# Mutational analysis of a nanobody against an S1 RNA-binding domain

The target is an S1 RNA-binding domain-containing protein from Mycoplasmatota.

Target sequence: MKNGDIVTGKVKSINKNYFWVDLPNDYQGVVFIQEVSDYYIKNLSEMFVLGDEIKLKVLSVSHRNKKASLSFKAIRPKYLKIPFTYKINETKNGFENLFQHAKKEVEKWRK

Starting nanobody, numbered sequentially along the chain: QVQLVESGGGLVQPGRSLRLSCAASGYTLSDGILAWYRQAPGKQRELVASIDFNGRTYYADSVKGRFTISRDNGKNTVYLQMNSLKPEDTAVYYCNVELDGYWGQGTQVTVSS

Binding has not been measured, and all structures and outcomes below are computed predictions.

1. S50D/D100P is predicted to be strongly unfavorable for binding. In the starting design, binder S50 in CDR2 touches target F32, and binder D100 in CDR3 forms a salt bridge with target K67. The variant cannot be placed reliably. A charge beside an aromatic ring and a lost ion pair are both plausible causes.

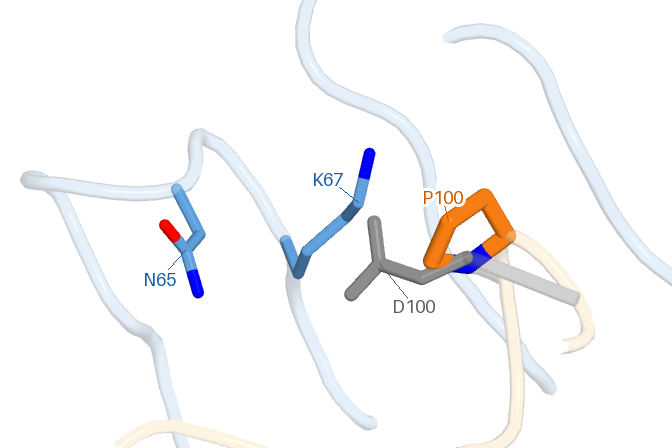
D100P near target N65 and K67, overlaid on the earlier pose, with the old side chain gray, the new one orange and target residues blue. Here and below, any dashes link polar atoms that lie close in one sampled model; a bond that most other predictions lack is treated as absent in the text.

2. The S50D/D100E variant is predicted to bind far worse, again without a dependable pose. Glutamate keeps the charge that pairs with target K67, so suspicion falls on the shared S50D, although neither mutation is isolated.

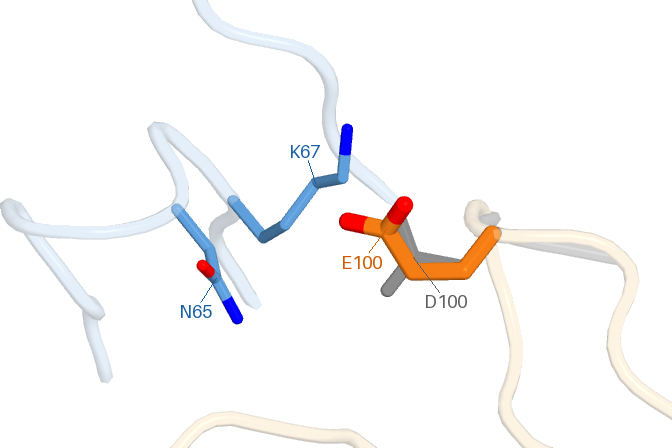
D100E near target N65 and K67, overlaid on the earlier pose.

3. Set against the starting design, I33K/D100N is greatly inferior in predicted binding, and its placement is uncertain. Binder I33 in CDR1 lies against target F32 and S69, where lysine may bury a charge. D100N also removes the charged partner of target K67.

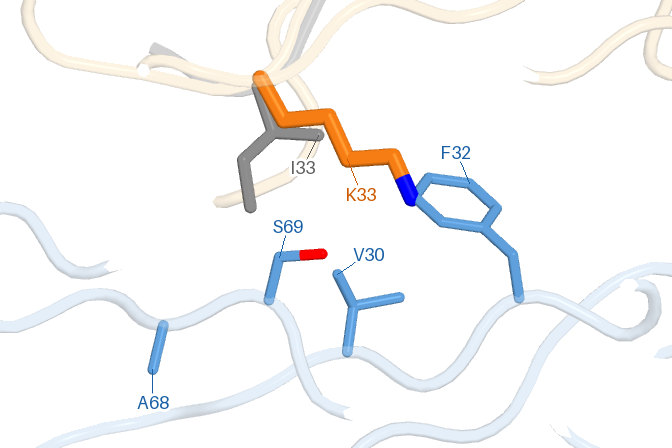
I33K near target V30, F32 and S69, overlaid on the earlier pose.

4. D52N is highly unfavorable for predicted binding. Binder D52 in CDR2 hydrogen-bonds to target S60 and S69, whereas the variant finds no reliable pose. Asparagine is similar in size, which suggests that these hydroxyls need a carboxylate acceptor.

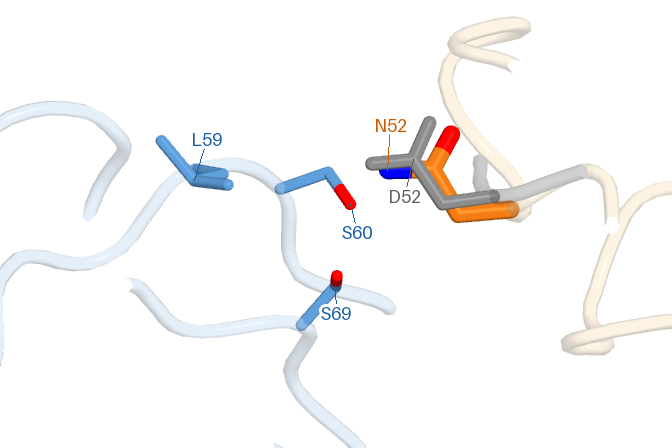
D52N near target S60 and S69, overlaid on the earlier pose.

5. The F53D/N54H variant is expected to bind much worse. Binder F53 covers target S60, V61, S62, K67 and A68, while binder N54 hydrogen-bonds to the backbone of target L59. No convincing complex emerges, and either mutation could be responsible.

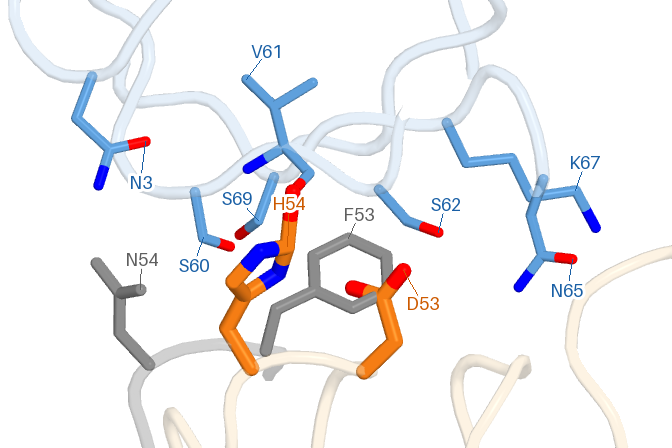
F53D/N54H near target S60, V61, S62 and K67.

6. Compared with the starting design, F53W/N54G shows inferior modelled binding. Tryptophan covers the same patch and adds hydrogen bonds to target S60 and the V61 backbone. However, glycine gives up the bond to target L59, and binder I33 leaves target S69, so the gains may not offset the losses.

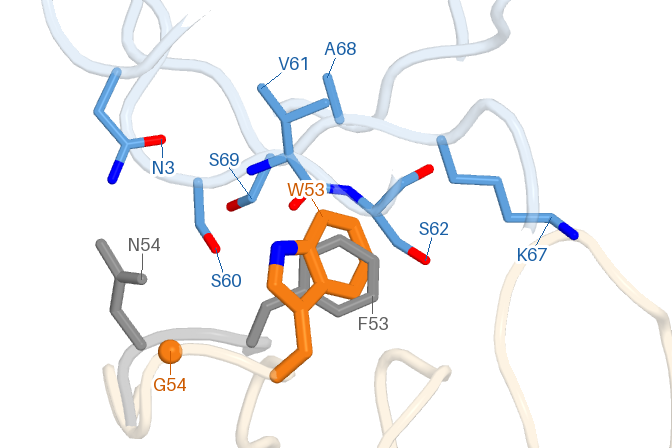
F53W/N54G near target S60, V61, S62 and K67.

7. S50Y/F53Y is predicted to be favorable for binding and becomes the current lead. Binder Y50 keeps the contact with target F32 and adds a hydrogen bond to Q34, while binder Y53 extends its patch to target S69. The pose shifts: binder Q44 bonds to target K16, and binder N54 to target N3 and the V61 backbone, while binder I33 and L47 lose contacts. The gain cannot be assigned to either tyrosine.

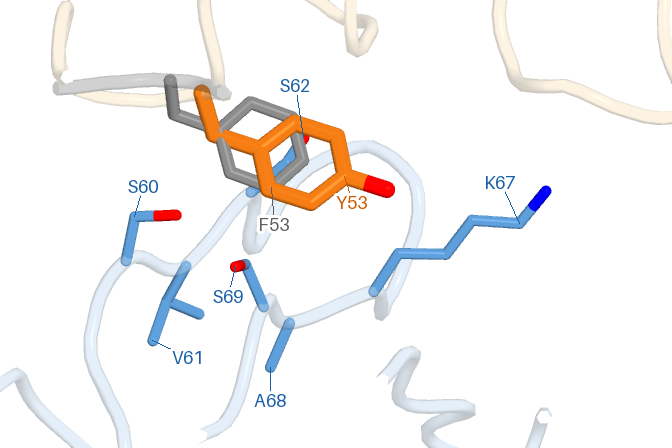
F53Y near target S60, V61, S62, K67, A68 and S69.

8. The Y50S/D52Y variant is predicted to bind far worse than the current lead and has no trustworthy pose. It removes the side chains that bond to target Q34 and S60. Since the starting design accommodates serine at 50, replacing D52 is the likelier cause, consistent with D52N.

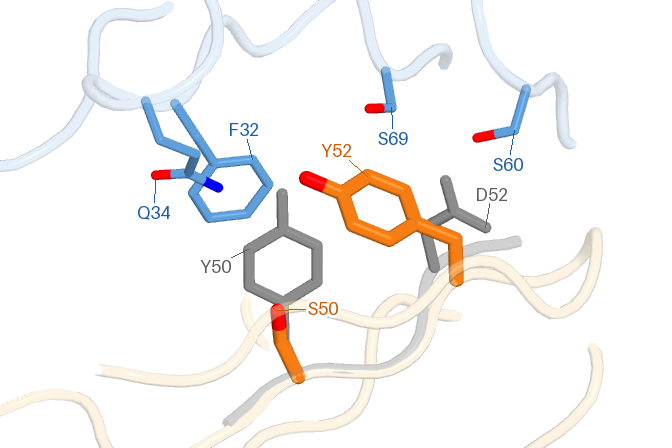
Y50S/D52Y near target F32, Q34, S60 and S69, overlaid on the earlier pose.

9. Against the current lead, D100N is inferior in computed binding. Binder D100 now hydrogen-bonds to target Y18 and W20, and asparagine retains only the Y18 bond. A carboxylate probably suits these two aromatic donors better than an amide does.

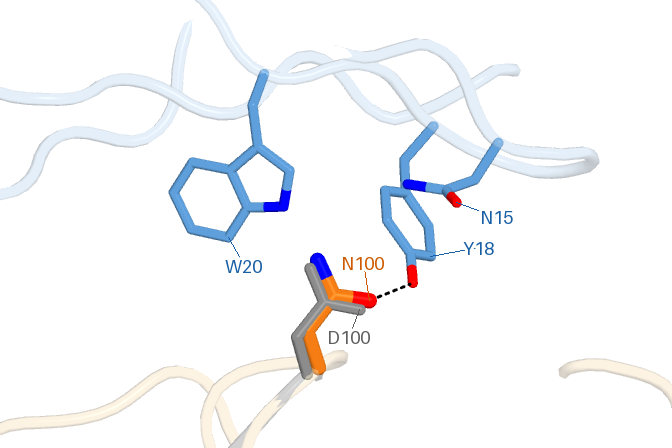
D100N near target N15, Y18 and W20.

10. Y53M is predicted to be unfavorable for binding. Methionine keeps most of the tyrosine's patch but misses target K67 and S69. Binder N54 returns to the target L59 backbone, and binder Q44 releases target K16, suggesting that the ring helps hold this particular pose.

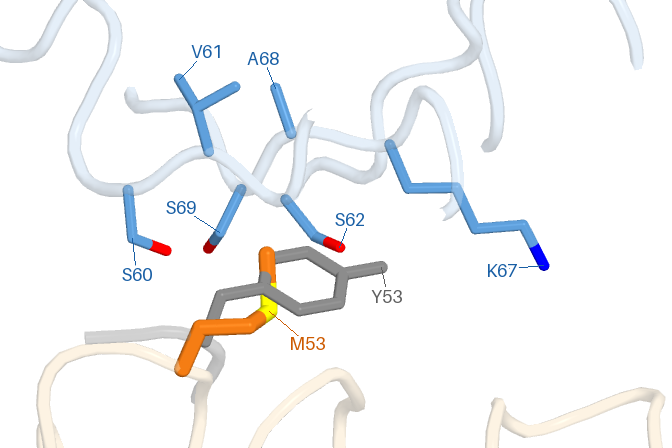
Y53M near target S60, V61, S62, K67 and S69.

11. The Y53D/Y58T variant is expected to bind much worse, and its position on the target is unresolved. It removes both the broad contact of binder Y53 and the ring of binder Y58 beside target Q34. Aspartate at 53 may be poorly tolerated next to binder D52, but both variants carrying it have a second mutation.

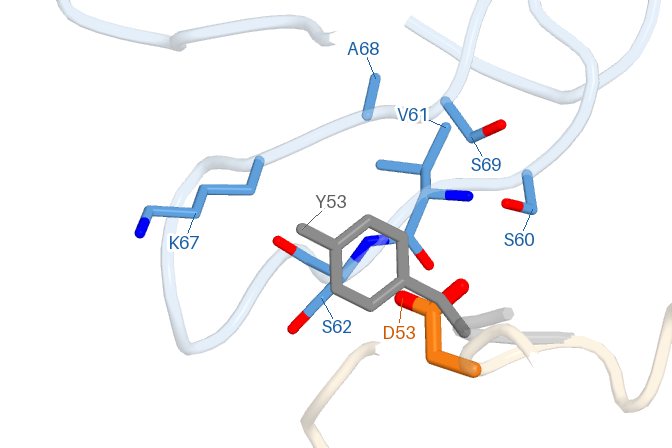
Y53D near target S60, V61, S62 and K67, overlaid on the earlier pose.

12. Relative to the current lead, N54F/R56G is far inferior in predicted binding. Phenylalanine touches target N3 and S60 but cannot reproduce the asparagine's hydrogen bonds. Glycine abolishes the salt bridge from binder R56 to target E35 and its contact with target L59. Either loss could matter.

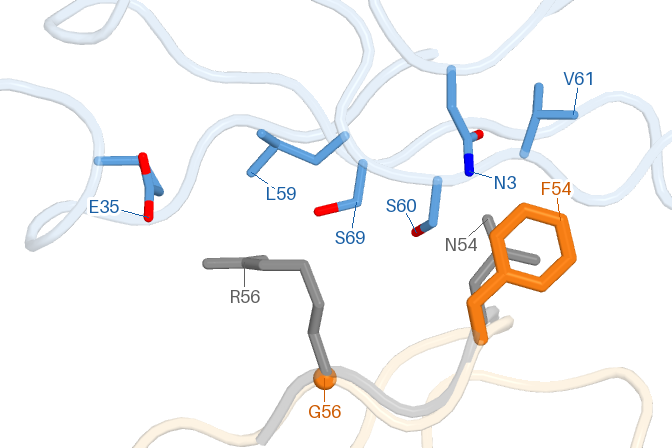
N54F/R56G near target N3, E35, L59 and S60.

13. N54G is favorable for predicted binding and is carried forward in the current lead. The asparagine's bonds to target N3 and V61 give way to a single bond from the binder backbone to target S60. Glycine may let the CDR2 turn settle more easily. The earlier decline with F53W/N54G may therefore reflect the tryptophan or the different background.

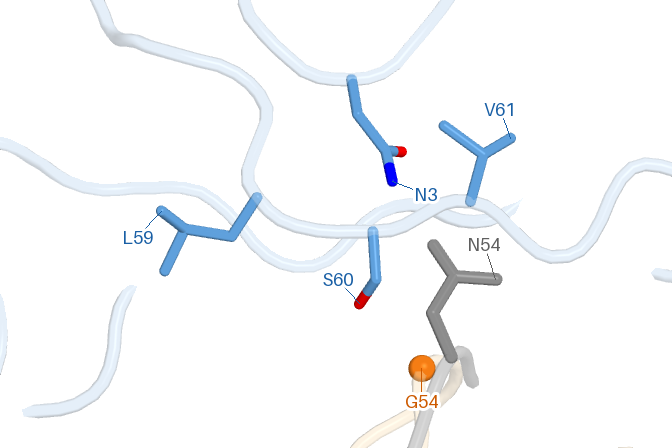
N54G near target N3, L59, S60 and V61.

14. The Y50V/Y53S variant is predicted to bind far better and becomes the current lead. Valine keeps the contact with target F32 but not Q34, and serine trades the ring's broad coverage for a hydrogen bond to target S60. CDR1 also rearranges: binder T28 bonds through its backbone to target R64, and binder D31 gains target S62 while losing N65. Smaller side chains may allow better seating, though their separate contributions are unknown.

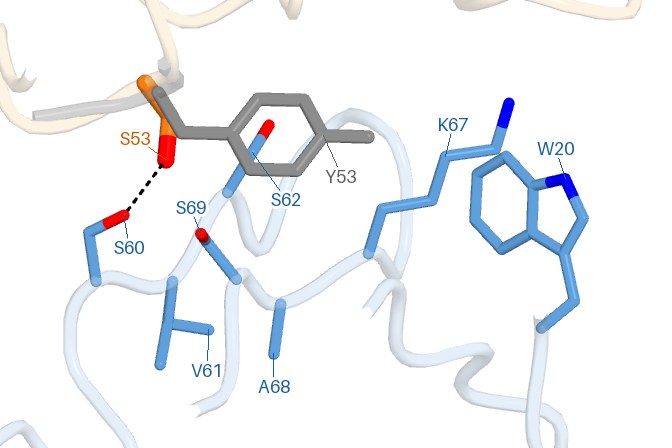
Y53S near target S60, V61, S62 and K67.

15. Set against the current lead, Y58E/L99I has much poorer modelled binding and no settled pose. Binder Y58 lies along target F32, Q34 and E35 and hydrogen-bonds to E35, which glutamate would probably repel. Isoleucine may also fit less well where binder L99 meets target Y18, W20 and F32.

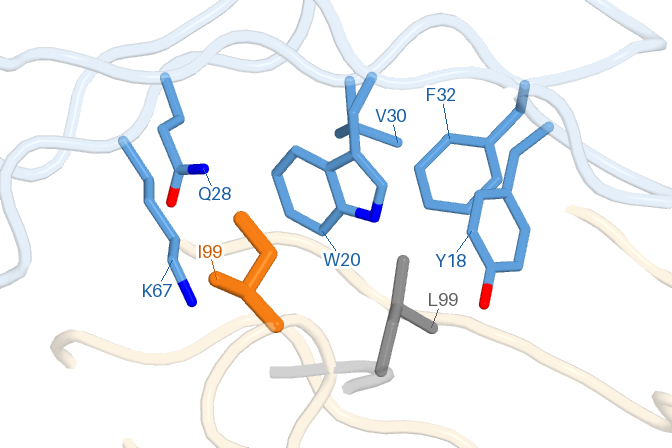
L99I near target Y18, W20 and F32, overlaid on the earlier pose.

16. Y27F/L99W is predicted to be strongly unfavorable for binding. Without its hydroxyl, binder residue 27 loses the bond to target N65. Tryptophan touches the same three aromatics as leucine, but binder D100 loses target W20 and binder G54 loses target S60. Despite new contacts elsewhere, the larger ring may disturb the fit.

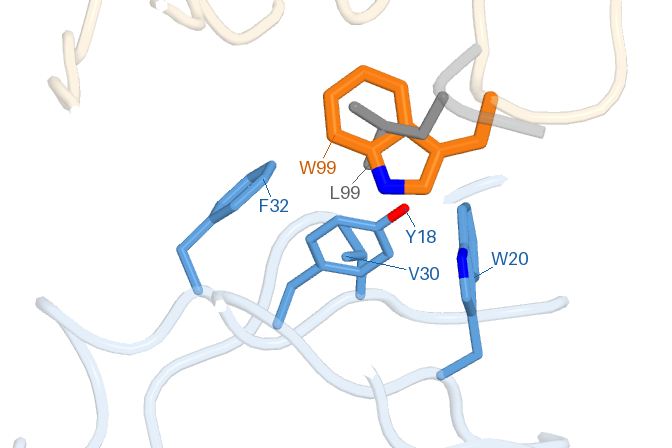
L99W near target Y18, W20, V30 and F32.

17. The I33L/S53F variant is expected to bind about as well as the current lead, which is retained. Leucine firms up a marginal contact with target F32, and phenylalanine covers target S60 to S62 and K67 to S69. Binder D52 gains a bond to target S60, but binder D31 loses target S62 and binder R56 its bond to target L59. These changes may cancel, so a small residue at 53 does not appear essential.

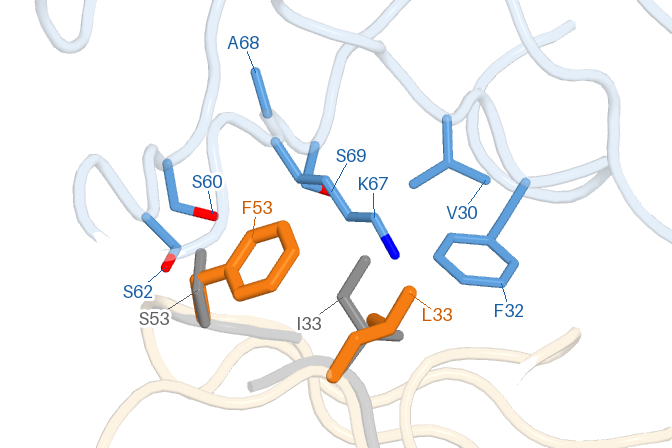
I33L/S53F near target F32, S60, S62 and K67.

18. Compared with the current lead, D31S/Y58V is greatly inferior in predicted binding. Serine bonds to target N65 but forfeits the salt bridge with target R64, and valine reaches only target Q34, abandoning F32 and E35. Binder T28, S53 and G54 also lose hydrogen bonds, which suggests loosening across both loops.

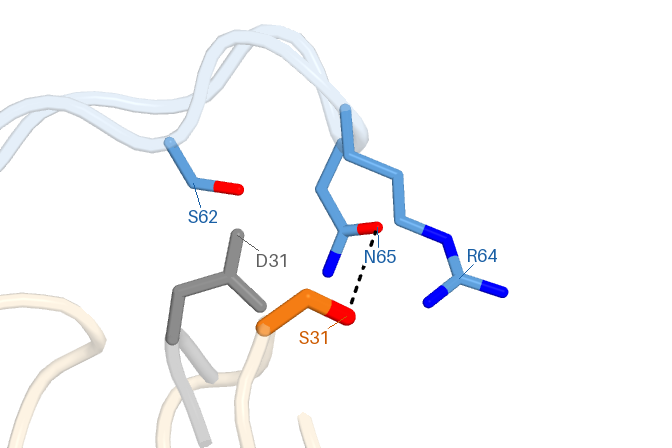
D31S near target S62, R64 and N65.

19. Y27L/L99Y is predicted to be highly unfavorable for binding. Leucine at 27 loses the bond to target N65. Tyrosine at 99 bonds to target S13 and touches W20 and K67, leaving Y18 and F32. The salt bridge from binder E98 to target K67 and the bond from binder D100 to target W20 also disappear. As with Y27F/L99W, the two positions cannot be separated.

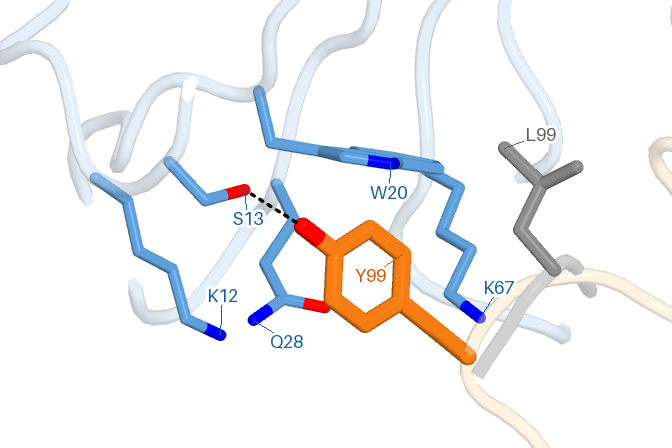
L99Y near target S13, W20 and K67, with the earlier binder overlaid on the new pose.

The best design overall is variant 14, which carries S50V/F53S/N54G. It has a confidently modelled interface and is predicted to bind far better than the starting nanobody.

Final sequence: QVQLVESGGGLVQPGRSLRLSCAASGYTLSDGILAWYRQAPGKQRELVAVIDSGGRTYYADSVKGRFTISRDNGKNTVYLQMNSLKPEDTAVYYCNVELDGYWGQGTQVTVSS

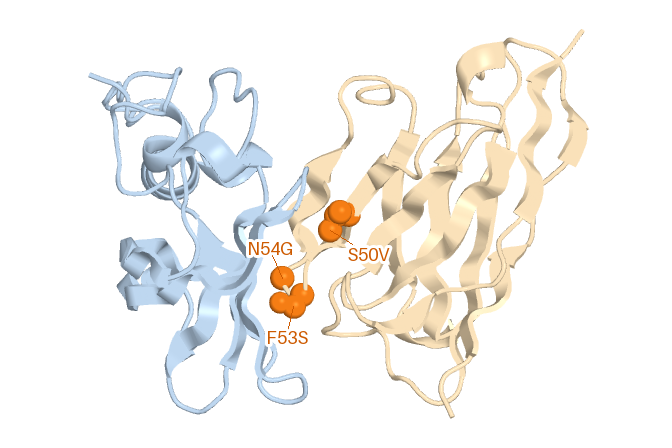
The final complex, with the target pale blue, the binder pale orange and the side chains that differ from the start as orange spheres.

The predictions favor a binder that combines nonpolar contact on the target's aromatic face with hydrogen bonds to the nearby serines. Single mutations support aspartate at binder 52 beside target S60 and S69, aspartate at 100 beside target W20, and glycine at 54. Valine at 50 against target F32 and serine at 53 against target S60 are favored as a pair, although phenylalanine at 53 performs comparably alongside I33L.

Evidence from paired mutations suggests keeping binder Y27 for target N65, D31 for target S62 and R64, R56 for target L59, Y58 for target F32, Q34 and E35, and L99 for target Y18, W20 and F32. Binder E98 supplies the salt bridge to target K67 but is untested. The predictions disfavor amides at 52 and 100 and, less certainly, charges at 33, 50, 53 and 58 and large rings at 99.